# Mutational analysis of a minibinder against an ABM domain-containing protein

The target is an ABM domain-containing protein from an Actinomycetes bacterium, and the sequence used here may represent a single domain of it. The site is a largely hydrophobic surface formed by a helical stretch, the loop that follows it and neighbouring strand residues.

Target sequence: MILIAGSFPVDGTKREAIIEATSAVRVATLAEDGCFEYRFSFACDDDNTVLIFEEWRDQEALTAHFSTPHLAAFQGQMVQFLVGAPSIDRYEASSKGTLR

Starting minibinder, 91 residues: QRVATEEEVREFASKVVAVAREVEDKGRAPAEGGWEVISLILEFFPEGGYRPASPEEFYAIVARELEGIRNRAAADHYLSLVRPYLERLAQ

Co-folded model of the target and the binder:
Amino acid sequence: MILIAGSFPVDGTKREAIIEATSAVRVATLAEDGCFEYRFSFACDDDNTVLIFEEWRDQEALTAHFSTPHLAAFQGQMVQFLVGAPSIDRYEASSKGTLR
Amino acid sequence: QRVATEEEVREFASKVVAVAREVEDKGRAPAEGGWEVISLILEFFPEGGYRPASPEEFYAIVARELEGIRNRAAADHYLSLVRPYLERLAQ
Repeated sequence: MILIAGSFPVDGTKREAIIEATSAVRVATLAEDGCFEYRFSFACDDDNTVLIFEEWRDQEALTAHFSTPHLAAFQGQMVQFLVGAPSIDRYEASSKGTLR
Repeated sequence: QRVATEEEVREFASKVVAVAREVEDKGRAPAEGGWEVISLILEFFPEGGYRPASPEEFYAIVARELEGIRNRAAADHYLSLVRPYLERLAQ
């Protein structure tokens, strides 16, 4: 399973437009084969930080996601809100279970 | 805030071309390079302190430098990321 964790430094005064853009790409992405999670959040301690967490079945599913029109459209929207370079990391998880 | 010279714009464009060539050479999807191109845009303008003398000329230089890329989906996508950012700067 592949995990994606990232942060987007944004202009937090555009919160409503950011929520609209991130909600649209989330809905479309959750319909993709092999997408288990695709969630945006604002950081609790920083109104100008958007976090993303994603769960993908495998590299094939993640690779297919990068070919979608909704991701391309989202990048065009996010470039308008960003105030710094995104930081997006990829992890390979050997297993998933409840913490307890 | 400093106005970018044509040479500085071409240097920026060469970095975008490098992303497009890697995507093409490795058979990657355009959006994989899209976040890197966005990072280049943000490093050049806000952090680098540049602004375009002419948004239209800036766009034209980047488009011309991308003409050598065979993967037109990647080239078109990266060019489409530059235009919305230039519109943001005009506000």

All structures and binding outcomes described here are computed rather than measured.

In the starting design, binder helix 2 and the loop before it lie across the site, from target F66 and S67 at one end to target L82 and G84 at the other. Binder helix 4 runs alongside, meeting target A72, Q75, V79 and Q80. Each mutant is made from the running best, initially this starting design, and is compared with it. Mutations always refer to the binder.

## 1. L81M

The L81M mutant shows a loss of predicted affinity. L81, in binder helix 4, rests against target Q75, and methionine does the same, although nearby binder P84 loses its contact with target V79. Methionine is more flexible than leucine and finds no new partner, so it may cost more to hold in place while offering nothing in return. The starting design remains the running best.

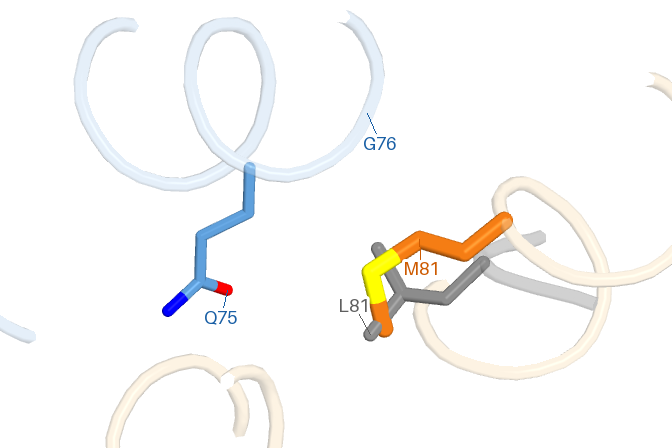
Close-up of L81M with target Q75 and G76, showing the old side chain in gray, the new one in orange and the target residues in blue. Only one of the repeated predictions is pictured each time, with dashes for its possible hydrogen bonds; the text follows the consensus of the predictions, so the two can differ.

## 2. I38F

Predicted affinity for the target after I38F is greatly reduced. I38, in binder helix 2, lies against target Q75 and V79. Phenylalanine keeps both and also reaches target L82, but binder A31 parts from target F66, binder P84 parts from target Q80, and binder R88 loses its hydrogen bond to the target V79 backbone. Such scattered losses suggest that the ring is too bulky to let both helices settle. Isoleucine is retained.

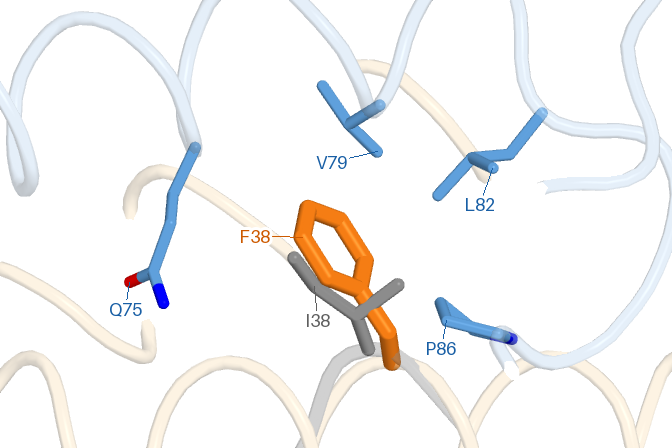
Close-up of I38F with target Q75, V79, L82 and P86.

## 3. H77I

The binder with H77I is predicted to underperform the running best by a wide margin. H77, in binder helix 4, touches target A72 and forms a hydrogen bond with target Q75. Isoleucine preserves the first contact but has no polar side-chain atom for the second, which may leave the glutamine amide short of a partner within the interface.

Binder W35 also loses target M78, and binder P84 and R88 lose their interactions with target V79. Histidine is kept.

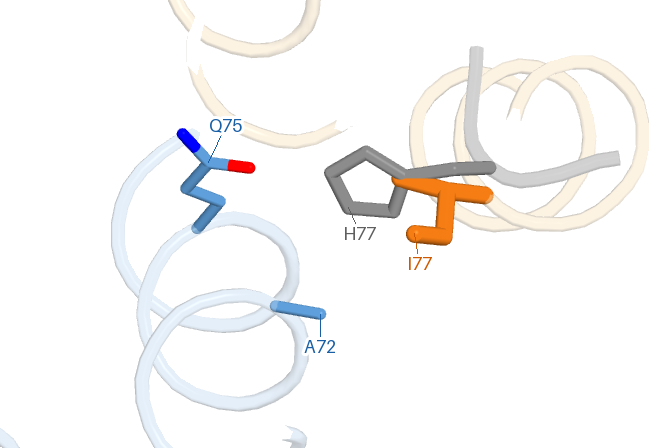
Close-up of H77I with target A72 and Q75.

## 4. W35T

W35T merits attention because it severely impairs predicted binding. W35 projects from binder helix 2 into a mostly hydrophobic pocket lined by target F8, F74, Q75, M78, P86 and I88. Threonine only grazes target F66 and Q75, and binder P84 also loses target Q80. A short, polar side chain cannot replace the broad surface of an indole ring, so the emptied pocket is the likely cause. The mutation is discarded.

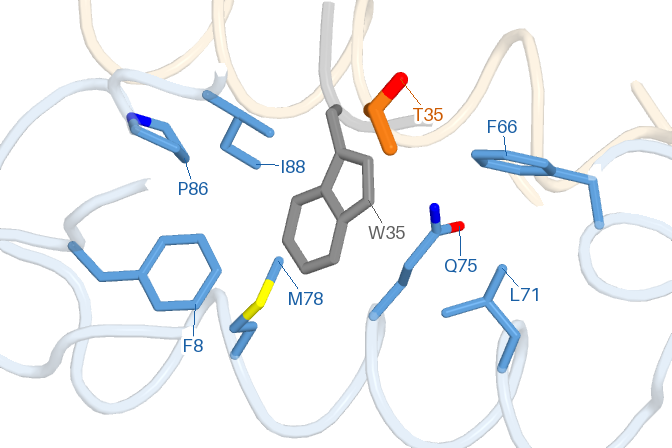
Close-up of W35T with target F8, F66, L71, Q75, M78, P86 and I88.

## 5. R88T

The R88T mutant is roughly at parity with the running best in predicted affinity. R88, in binder helix 4, leans on target Q80 and donates hydrogen bonds to the backbone of target V79, Q80 and L82. Threonine makes no lasting contact, and binder P84 loses target V79.

The arginine also sits near the positive charge of target K14, so relief of that repulsion may offset the lost bonds. Exposed hydrogen bonds may in any case be worth little, since water can replace them. The running best keeps R88.

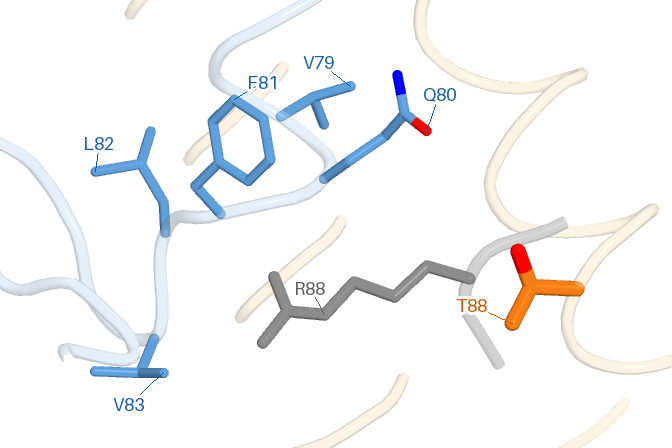
Close-up of R88T with target V79, Q80, F81, L82 and V83.

## 6. E32G

Predicted affinity after E32G is improved. E32, early in binder helix 2, lies against target F66, which glycine merely brushes. Farther along the binder, L42 gains contacts with target V83 and A85, and binder P46 reaches target V83, while binder P84 and R88 lose their interactions with target V79.

Since glycine adds no contact of its own, the benefit is probably indirect, perhaps a small shift that brings the far end of the helix closer to the target loop. The E32G mutant becomes the running best.

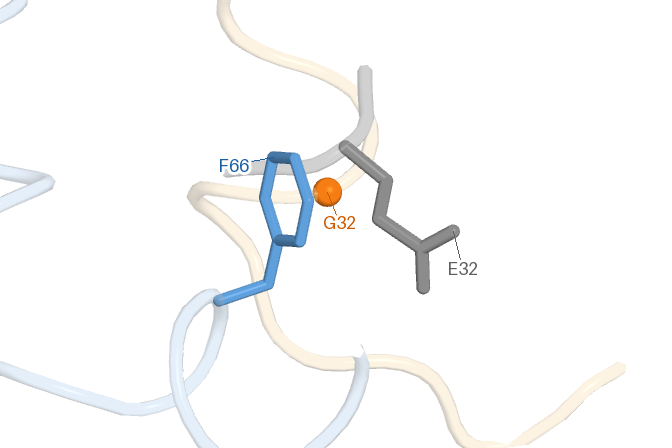
Close-up of E32G with target F66.

## 7. L42R

The binder with L42R is expected to fall far short of the running best. L42, in binder helix 2, covers the target loop from L82 to A85. Arginine stays against target L82 and V83 and forms hydrogen bonds with their backbone, but gives up target G84 and A85.

Binder W35 exchanges target M78 for P86, binder P46 leaves target V83, and binder E47 loses a hydrogen bond to the target A85 backbone. The new bonds apparently cannot repay the cost of placing a charge where leucine fits closely, and L42 is retained.

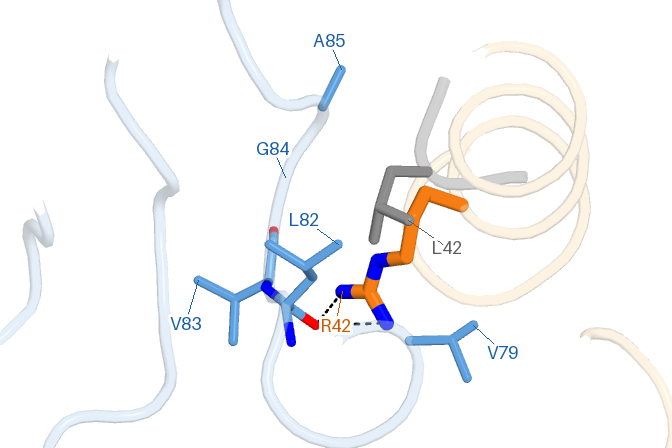
Close-up of L42R with target V79, L82, V83, G84 and A85.

## 8. I38F

I38F, now in the E32G background, is of interest because it sharply weakens predicted binding. Here the helix 2 isoleucine contacts target Q75, V79 and P86, and phenylalanine adds target M78 and L82. Binder P84 and R88 recover their interactions with target V79, but binder W35 loses target M78 and binder P46 loses target V83.

The ring may crowd the neighbouring tryptophan. Its large penalty in both backgrounds points to a size limit at this position, despite the extra contacts. The running best is unchanged.

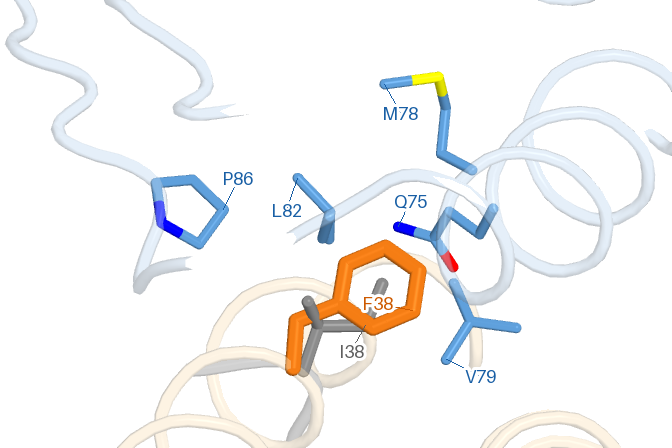
Close-up of I38F with target Q75, M78, V79, L82 and P86.

## 9. A29M

The A29M mutant loses predicted affinity. A29, in the binder loop preceding helix 2, sits against target S67, whereas methionine only skims target T63, F66 and S67. The backbones of binder A31 and G32 gain hydrogen bonds with that of target F66, but binder P46 leaves target V83 and binder R88 loses its bond to the target L82 backbone. A close contact seems to have been traded for a long, loosely held side chain, and alanine stays.

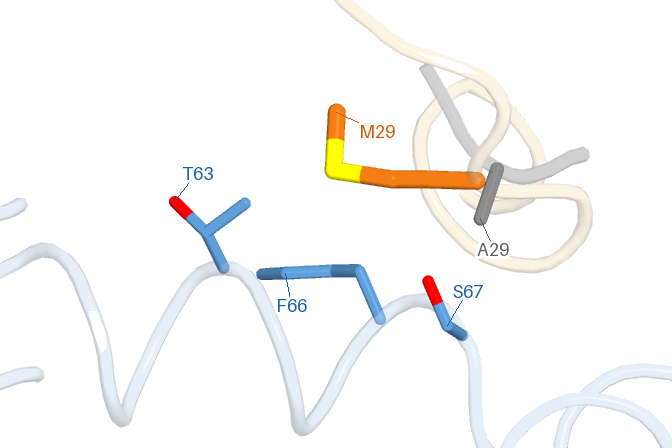
Close-up of A29M with target T63, F66 and S67.

## 10. W35L

Computed affinity after W35L is reduced. In the running best, the helix 2 tryptophan contacts target F8, F66, F74, Q75, M78 and I88, while leucine reaches only target P86 and I88. Binder I38 gains target M78 and binder I41 and R88 engage target V79, though binder P46 loses target V83. Leucine suits the hydrophobic character of the pocket but, like threonine, appears too small to fill it. Tryptophan is retained.

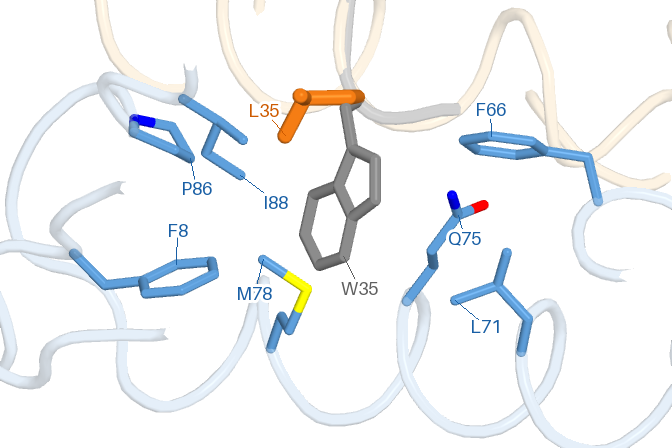
Close-up of W35L with target F8, F66, L71, Q75, M78, P86 and I88.

## 11. E47R

The binder with E47R is predicted to underperform the running best. E47, at the far end of binder helix 2, forms a hydrogen bond with the target A85 backbone, and arginine finds no stable partner. A carboxylate can accept a bond from a backbone amide whereas a guanidinium group cannot, which plausibly accounts for the loss.

Binder L42 also releases target V83 and A85. Target P86 passes from binder I38 to W35, and binder I41 gains target V79. The mutation is not carried forward.

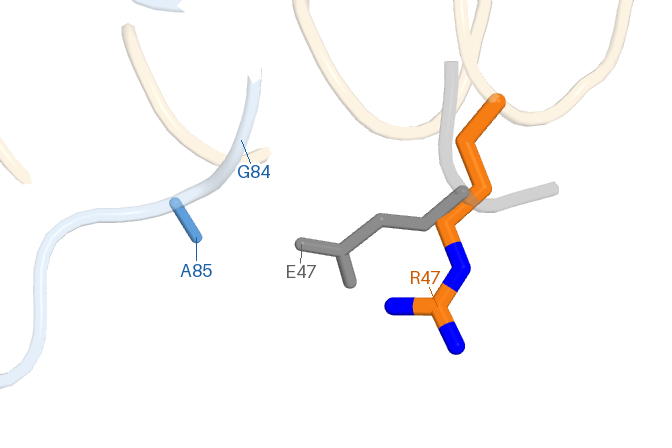
Close-up of E47R with target G84 and A85.

## 12. E43D

E43D deserves a look because it impairs modelled binding. E43, in binder helix 2, makes only glancing contact with target A85, and the shorter aspartate has no persistent contact. Binder L42 again loses target V83 and A85, and target P86 again passes from binder I38 to W35.

The direct contact is too slight to explain the result. Aspartate favors helices less than glutamate does, so it may disturb the segment facing the target loop. Glutamate is kept.

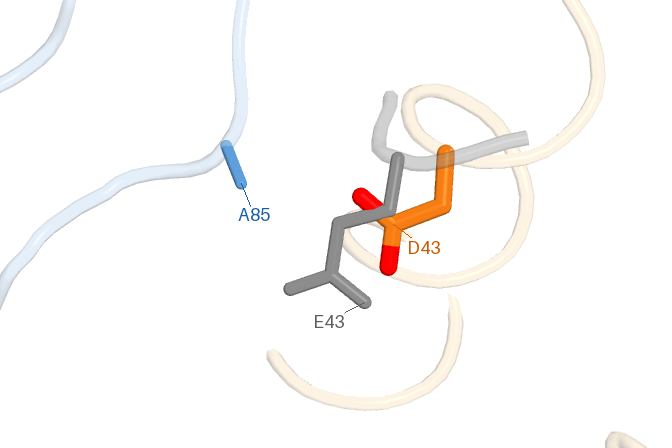
Close-up of E43D with target A85.

## 13. A29H

The A29H mutant shows a large loss of predicted affinity. In the binder loop, histidine keeps alanine's contact with target S67, adds one with target F66 and forms a hydrogen bond to that residue's backbone. These contacts do not explain the outcome. Taken with A29M, it suggests that larger side chains are poorly accommodated here, and A29 is retained.

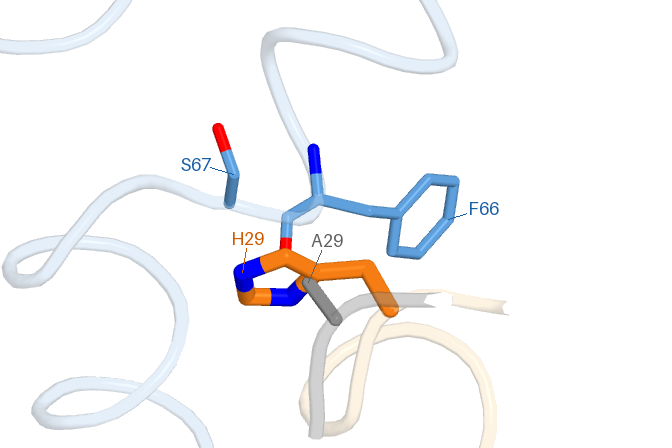
Close-up of A29H with target F66 and S67.

## 14. A31V

Predicted affinity after A31V is much reduced. A31, at the beginning of binder helix 2, nestles among target F66, L71 and A72, with its backbone hydrogen-bonded to target Q75. Valine preserves all of this, yet binder L42 loses target V83 and A85, and target P86 shifts from binder I38 to W35.

The branched side chain may act as a wedge in a space suited to a methyl group, and its lower helix propensity could add to the cost. The running best keeps alanine.

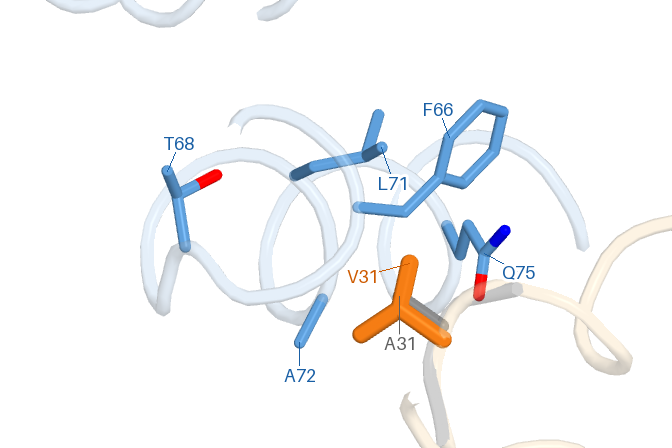
Close-up of A31V with target F66, T68, L71, A72 and Q75.

## 15. P84L

The binder with P84L is predicted to outbind the running best. P84, in binder helix 4, touches only target Q80 in this background, whereas leucine spans target G76, V79 and Q80. Binder R88 regains its hydrogen bond to the target V79 backbone, although binder L42 and P46 lose target V83.

Having no side chain, target G76 leaves room on the helix surface that leucine can plausibly fill. Removing a proline may also make binder helix 4 more regular. P84L joins E32G in the new running best.

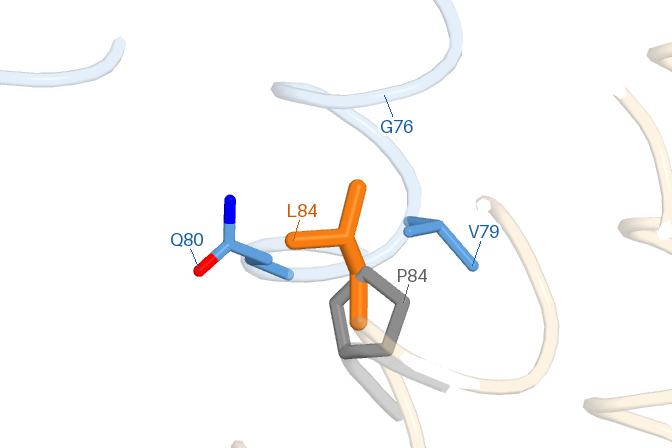
Close-up of P84L with target G76, V79 and Q80.

## 16. A18S

A18S is worth noting because it leaves predicted binding essentially unmoved. The position lies in binder helix 1, where neither alanine nor serine makes sustained contact with the target. An added hydroxyl group away from the interface appears to be tolerated without benefit, and the mutation is not adopted.

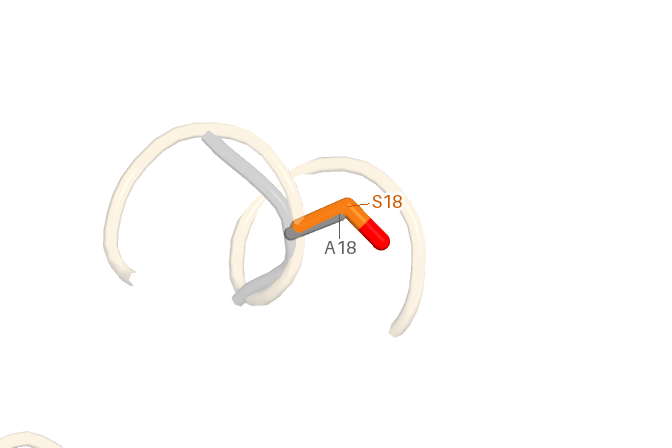
Close-up of A18S, with no target residue near enough to be drawn.

## 17. G32E

The G32E mutant is about level with the running best in predicted affinity. Restoring the original glutamate to binder helix 2 turns a faint contact with target F66 back into a firm one. The earlier advantage of glycine is thus not evident once the binder carries L84. One possible reason is that the contacts with target V83 that accompanied E32G have already disappeared with P84L. The running best keeps G32.

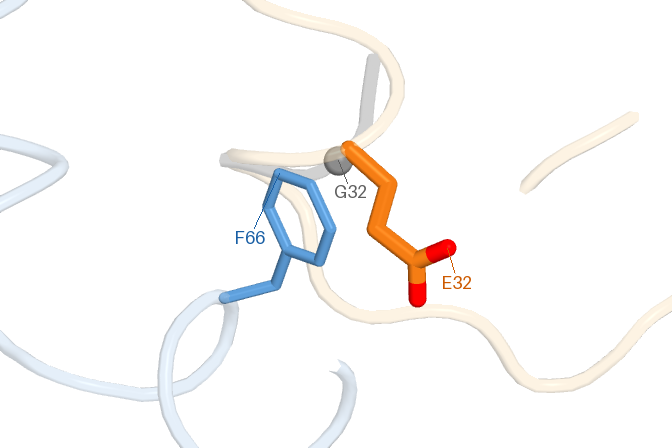
Close-up of G32E with target F66.

## The final design and the preferences of the target

The best design overall carries E32G and P84L. It is predicted to bind far better than the starting design, and its interface is modelled with confidence.

Final sequence: QRVATEEEVREFASKVVAVAREVEDKGRAPAGGGWEVISLILEFFPEGGYRPASPEEFYAIVARELEGIRNRAAADHYLSLVRLYLERLAQ

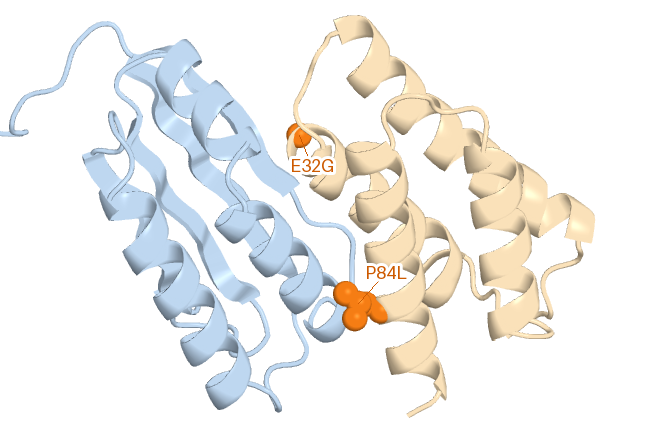
The whole final complex, with the target in pale blue, the binder in pale orange and the side chains that differ from the start as orange spheres.

The predictions favor a binder whose helix 2 presents hydrophobic side chains of closely matched size. These are a large aromatic, W35, for the pocket around target F8, F74, M78 and I88, a compact I38 against target Q75 and V79, and L42 on the target loop. Near target F66 and S67, small alanines are preferred at binder positions 29 and 31. On helix 4, leucine is favored over proline at position 84, where it covers target G76, V79 and Q80.

The polar side chains that appear to matter are binder H77, paired with target Q75, and binder E47, paired with the target A85 backbone. Glutamate is also preferred to aspartate at binder position 43. Binder R88 and A18 each tolerate the substitution tried, and position 32 accepts glycine or glutamate once L84 is present.

The predictions disfavor shrinking binder W35, enlarging A29, A31 or I38, placing arginine at position 42 or 47, and removing the hydrogen bond of H77. Added contacts often accompany weaker predicted binding, so a side chain is best judged by how it fits with the rest of the interface.